# A helical minibinder for an insect leucine-rich repeat protein

Target, leucine-rich repeat and calponin homology domain-containing protein 1-like from Neoptera (possibly a single domain): MAVLTNMNLTSQSQVHLARSLERILEEAHLSGELNLSGRKLKDFPNSGGKYDLSDSVIVDLSKNRFIELPLEITNFWSLERLSCHHNNIKSVPDSVLFLQSLIYLDLS

Starting binder, 81 residues in three helices: MSEEEEEEKVIKRMLKNARIIVEAVREYLEDQGKPDLAEELQEKVDELFEEAEKTDDPEKQRELAKKMNKILLDAIKKANQ

Folding the sequences together gives this model.
């Protein structure tokens, strides 16, 4: 809601960025691979339920601005590889131990 | 596969997952300039891993996994202080 308000006050480049992110989420929904690397994110993107990402197998959150590993990924029961390096991680949710398919985790 | 065998596989996967998370947290602590916390974390969880490997009791293994999770969370909290 607040993000859309800011887009109404901003340039066309802000609109293009939102469309690019939506395409990434759509492709991840189809492929099971979510690549959000290098996108200056502080929060996990919210598609308003338009794309179900819970069956994602590979998630790359590297080179963003996350302070905490997002709670959204703790519901990703098929997640095998999670990269979150080059962020500012200070907190990890206790539910990460329930990611039973996990084989790779990078928090550096 | 029986229900007992399926539960045993899940618990062994939880313990394997805990090893992966411990390694990631150790590297995080070392990157934050806190190698003593990383060593303390490793020592505490190694004791629990050894205990978990000596038992076939799924309730005991589950209890040990919960203890490992608490140790991991405590180490992250200390790193953030």
């Amino acid at each position: 809601m607040a993000v859309l308000t800011n887009m109404n006050l901003t340039s066309q480049s802000q609109v293009h960025l939102a469309r690019s992110l939506e395409r990434i989420l759509e492709e991840a929904h189809l492929s099971g691979e979510l690549n959000l690397s290098g996108r200056k994110l502080k929060d996990f993107p919210n598609s308003g339920g338009k794309y179900d990402l819970s069956d994602s197998v590979i998630v790359d959150l590297s080179k963003n601005r996350f302070i905490e590993l997002p709670l959204e990924i703790t519901n990703f029961w098929s997640l095998e590889r999670l990269s979150c390096h080059h962020n500012n991680i200070k907190s990890v949710p206790d539910s990460v131990l329930f990611l039973q398919s996990l084989i790779y985790l990078d928090l550096s | 596969m029986s229900e007992e065998e399926e539960e045993e596989k899940v618990i062994k996967r939880m313990l394997k997952n805990a090893r992966i998370i411990v390694e990631a947290v150790r590297e995080y602590l070392e990157d934050q300039g806190k190698p003593d916390l990383a060593e303390e974390l490793q020592e505490k969880v190694d004791e629990l891993f050894e205990e978990a490997e000596k038992t076939d009791d799924p309730e005991k293994q589950r209890e040990l996994a919960k203890k490992m999770n608490k140790i991991l969370l405590d180490a992250i909290k200390k790193a953030n202080q």

The site runs from I89 to S108 of the target, through loops, a short helix around D94 to L97 and a strand at Y104 and L105. Residues numbered 89 and above are the target's, and lower numbers are the binder's. Nothing here is measured: the structures and the effect of every substitution are computer predictions. Each mutant is built on and compared with the baseline, the best design so far. The starting binder cannot be placed on the target with confidence.

## Binder helices 1 and 3

I20T with N69A leaves predicted affinity about the same. Helix 1 gains a small polar side chain and helix 3 loses an amide, but the binder's position stays uncertain, so there are no contacts to interpret. Neither is kept.

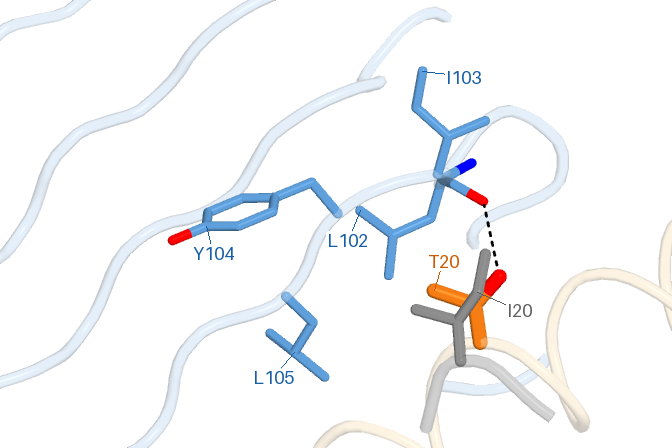
I20T near target L102 to L105, with the old side chain gray, the new one orange and target residues blue. In every panel, a dashed line is a polar contact in that particular model; the text follows the consensus of the predictions, so the two can differ.

A24S is predicted to diminish binding and is dropped. Serine adds a hydroxyl to helix 1 and favors helices less than alanine, but without a reliable pose the cause is unclear.

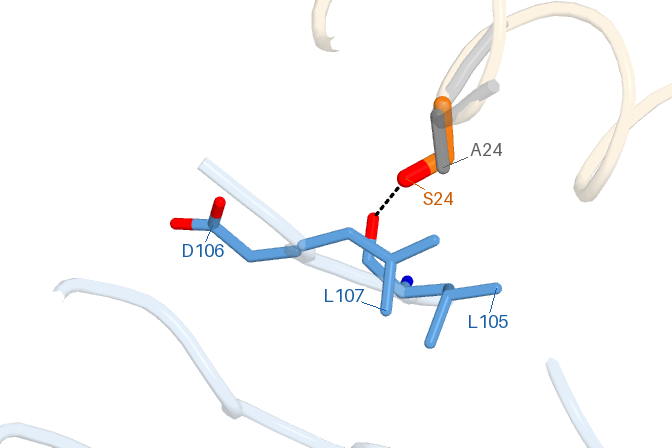
A24S with target L105, D106 and L107.

With V10A, expected binding is essentially unchanged. Trimming this early helix 1 side chain leaves the pose unresolved, and valine stays.

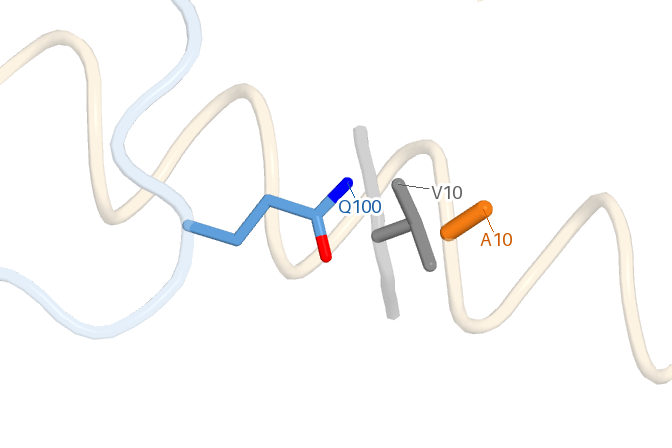
V10A with target Q100.

The I20V and I76R mutant is expected to be a weaker binder. It shortens one isoleucine in helix 1 and swaps another in helix 3 for a charged residue. No dependable contacts tell the effects apart, and the baseline stands.

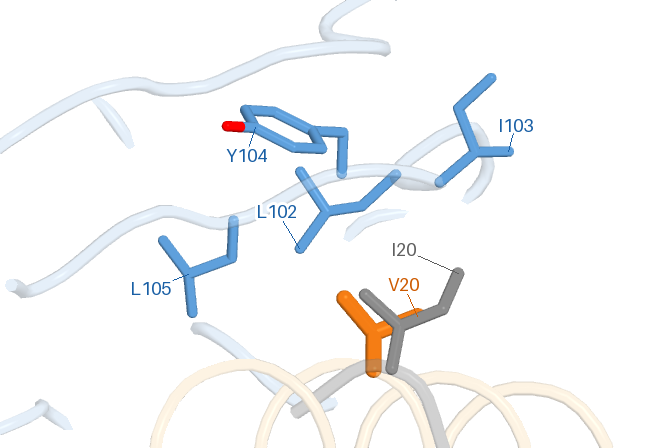
I20V with target L102 to L105.

Pairing A24S with N69H makes little difference to predicted affinity. Histidine in helix 3 may offset the cost of the serine, though the pose remains too uncertain to say how. Neither is carried forward.

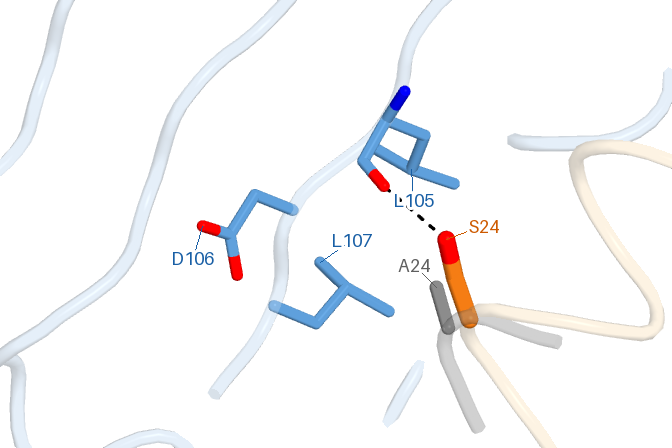
A24S with target L105 to L107.

## Helix 1 and the target loops

Predicted affinity increases with Y28F, which becomes the baseline. The binder now has a well-defined pose, with F28 of helix 1 lying against I89, K90, S91 and V92. Only a hydroxyl is removed, so this patch probably prefers a ring with no polar group to bury.

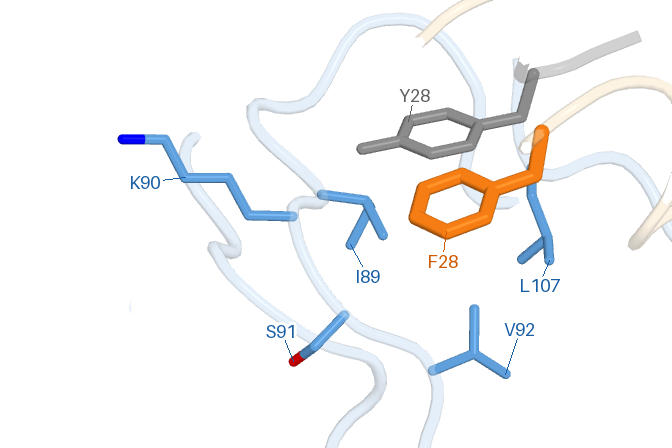
Y28F with target I89 to V92 and L107.

N17S with I20V is predicted to boost binding, and both are kept. N17 hydrogen-bonds to the backbone of L99 and L102 and touches Q100, whereas S17 keeps only the Q100 contact in this model. I20 reaches I103 and Y104, and the shorter V20 adds L102 and L105. Nearby, R13 meets Q100 and I21 meets L102. Smaller side chains may let helix 1 settle closer, though neither substitution can be credited alone.

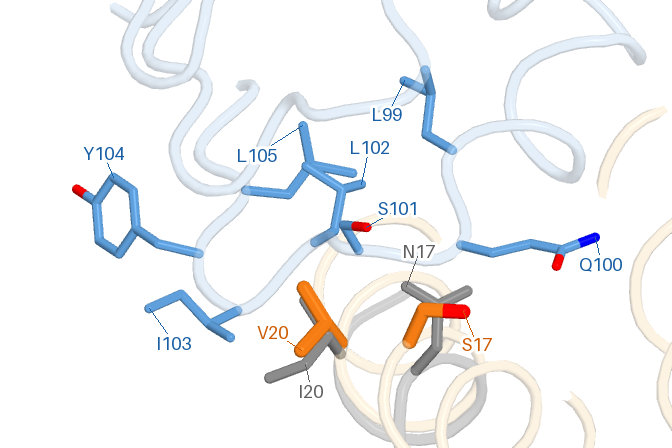
N17S and I20V with target L99 to L105.

## Helix 3 and target K90 to L97

I76V sharply decreases predicted affinity and is discarded. I76 rests on V92, which valine, one carbon shorter, hardly reaches. Contacts also vanish between V20 and L105, F28 and V92, and L73 and L97. New backbone hydrogen bonds, from S17 to L99 and N80 to K90, do not compensate. The extra carbon appears to support nonpolar packing across both helices.

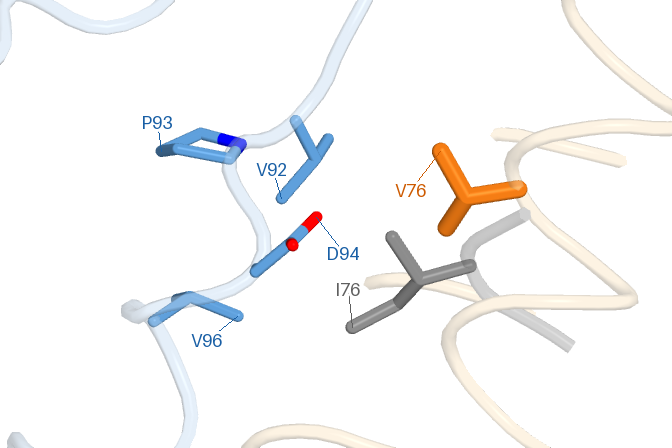
I76V with target V92, P93, D94 and V96.

L72V plus A79F gives what is expected to be a stronger binder, and this becomes the baseline. V72 contacts L97 as leucine did, and F79 only grazes K90 and S91, where alanine grazed K90. In helix 1, K16 gains I103, while S17 gains S101 and a hydrogen bond to the L99 backbone. R13 loses Q100 and N80 loses S91. The benefit may come from a shift in how the binder sits, since the substituted positions explain little themselves.

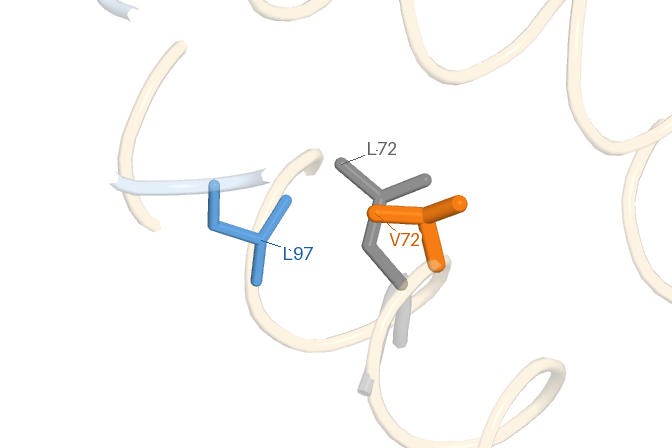
L72V with target L97.

## The helical bundle behind the interface

Predicted affinity decreases for K54A with A65N, so neither is kept. These positions, in helices 2 and 3, have no lasting target contact before or after, yet M14 loses Q100 and L73 loses L97. The effect is presumably indirect, perhaps because asparagine suits a helix poorly.

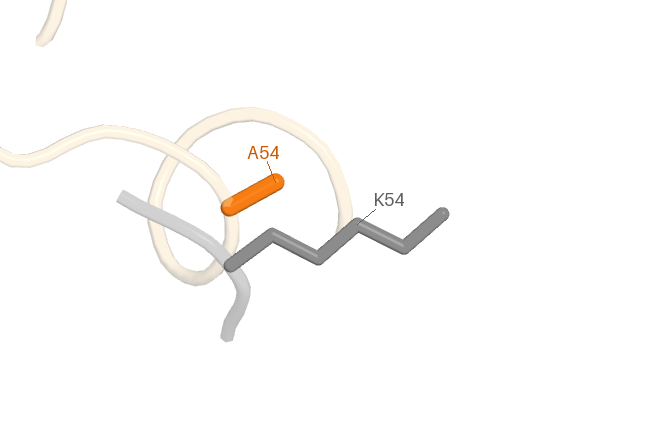
K54A, with the old binder overlaid on the new pose and no target residue close enough to draw.

A18G and R62F together are predicted to diminish binding and are dropped. Neither position, in helix 1 or helix 3, steadily touches the target in either form. However, S17 loses S101 and its hydrogen bonds to the L99 and L102 backbone. A flexible glycine next door could loosen that turn of helix.

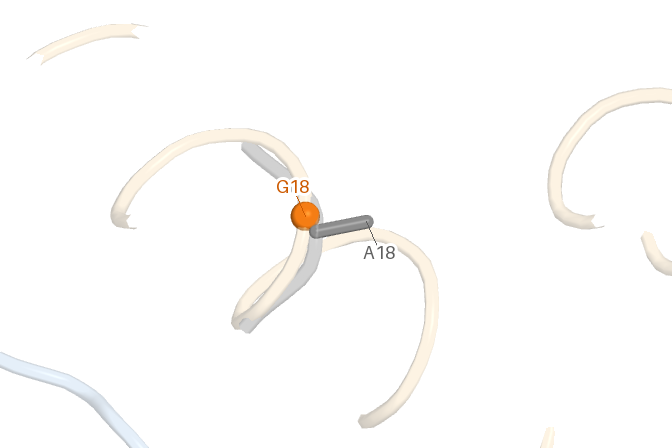
A18G, with no target residue close enough to draw.

## The faces opposite K90 to Q100

The N69G and L73A mutant is expected to be a much weaker binder, and the baseline holds. N69 and L73 both lie against L97, with L73 also on D94. G69 only brushes these two, and A73 keeps D94 alone. Across the interface, K16 loses I103, S17 loses S101 and V20 loses L102. Stripping both side chains likely leaves the hydrophobic L97 poorly covered.

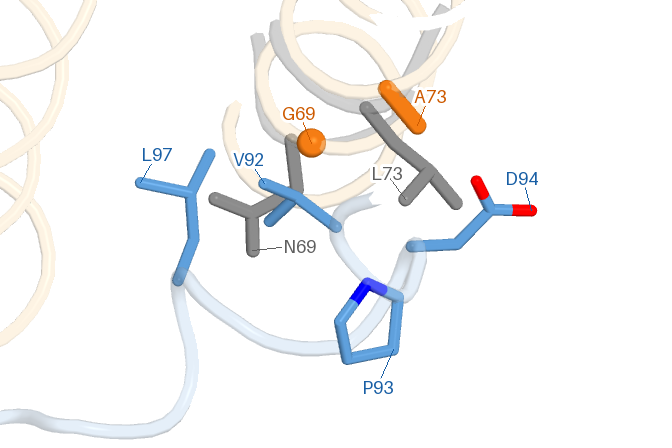
N69G and L73A with target V92, P93, D94 and L97, the old binder overlaid on the new pose.

M14H with N80Y brings a large decrease in predicted affinity and is set aside. H14 keeps methionine's contact with Q100 and adds a hydrogen bond to it. N80 only skims S91, V92 and D94, while Y80 lies against K90 and S91 and hydrogen-bonds to their backbone. S17 loses S101, but the contacts hardly explain so large a drop. Extra hydrogen bonds need not improve a design.

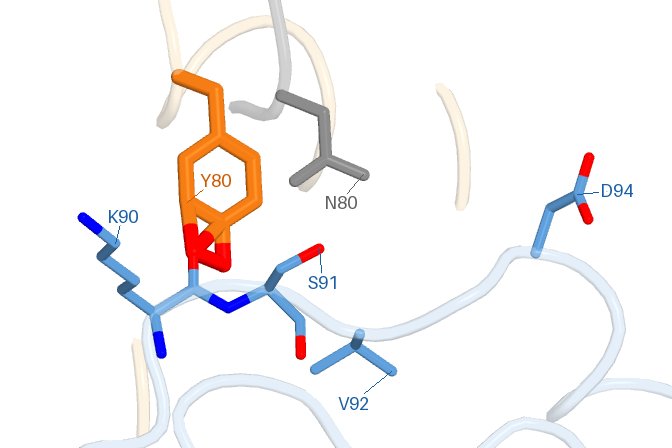
N80Y with target K90, S91, V92 and D94.

## Outer positions on helix 3

A65N with A75K is predicted to diminish binding, and both alanines stay. Neither old nor new side chains hold a target contact, but M14 loses Q100, F28 loses S91, and Q32 loses its hydrogen bond to the I89 backbone. Both mutants carrying A65N fare worse, which casts suspicion on it without isolating it.

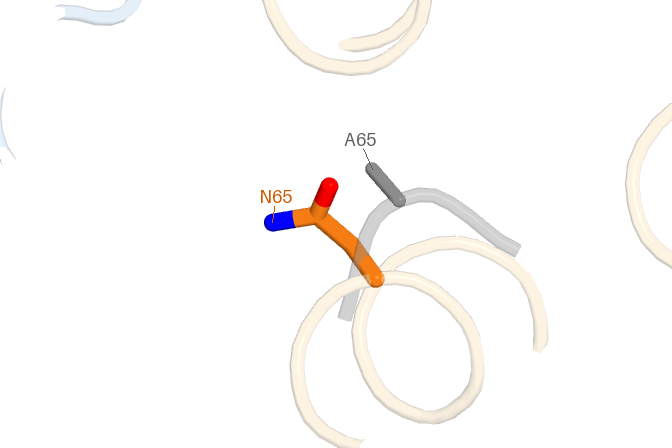
A65N, with no target residue close enough to draw.

## Around target L97 to L102

Predicted affinity decreases steeply with S17A and L73V, which are not kept. A17 still touches Q100 and L102, but it loses S101 and the serine's hydrogen bonds to the L99 and L102 backbone. V73 retains D94 but, like A73, falls short of L97. K16 loses I103 and F28 trades S91 and V92 for L107, while R13 regains Q100. Either the missing hydroxyl or the shortened hydrophobic side chain could be responsible.

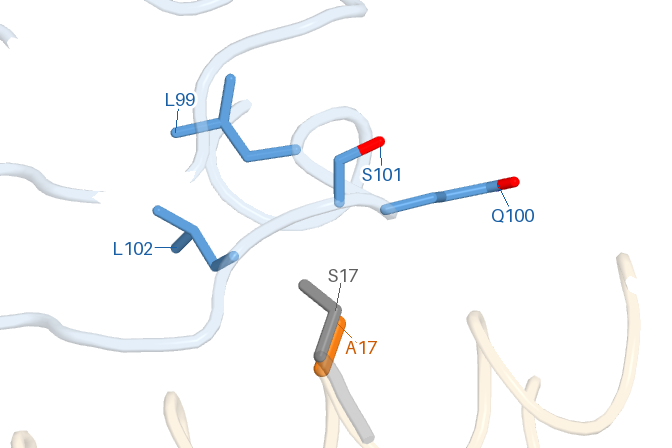
S17A with target L99 to L102.

A18G on its own is expected to give a far weaker binder and is discarded. Neither residue has a steady target contact, yet S17 loses S101 and its L102 hydrogen bond, and K16 loses I103, although R13 picks up Q100. Both glycine mutants disturb S17, suggesting that alanine holds this part of helix 1 in shape.

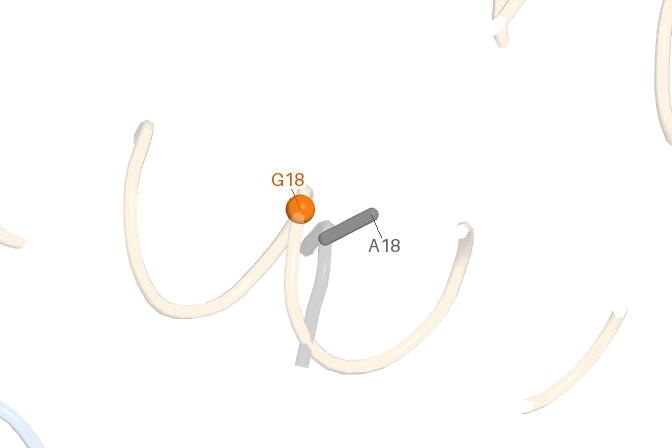
A18G, with no target residue near enough to show.

M14L with V72M is predicted to diminish binding greatly, leaving the baseline in place. L14 still touches Q100 and M72 still touches L97, as their predecessors do. S17, however, loses S101 and L102, including the hydrogen bond to the latter. The altered side-chain shapes may nudge helix 1 out of position, but their effects cannot be separated.

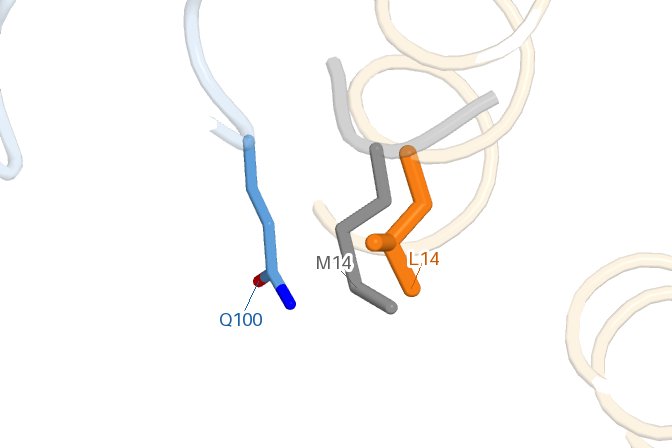
M14L with target Q100.

## The complete interface

The best design carries N17S, I20V, Y28F, L72V and A79F. It has a confidently modelled interface and is expected to be a much stronger binder than the start.

Final binder: MSEEEEEEKVIKRMLKSARVIVEAVREFLEDQGKPDLAEELQEKVDELFEEAEKTDDPEKQRELAKKMNKIVLDAIKKFNQ

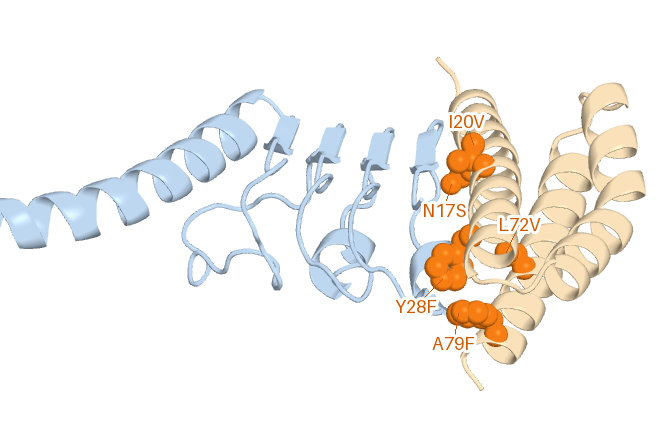
The whole final complex, with the target pale blue, the binder pale orange and side chains that differ from the start as orange spheres.

The predictions favor a mostly nonpolar face built from helices 1 and 3. On helix 1, that means phenylalanine at 28 against target I89 to V92, and compact hydrophobic residues at 20, 21 and 24 covering V96, L97, L102 to L105 and L107. Polar anchors flank this patch, with S17 bonding to the L99 and L102 backbone and Q32 to that of I89. R13, M14 and K16 line the edge at S101, Q100 and I103.

On helix 3, the predictions favor isoleucine at 76 to reach V92, and leucine at 73, alongside N69 and V72, to cover L97. They disfavor tyrosine at 28, valine at 76 and glycine at 18. Less certainly, since the evidence comes from paired substitutions, they also disfavor shortening L73, removing the S17 hydroxyl, replacing M14 and placing asparagine at 65.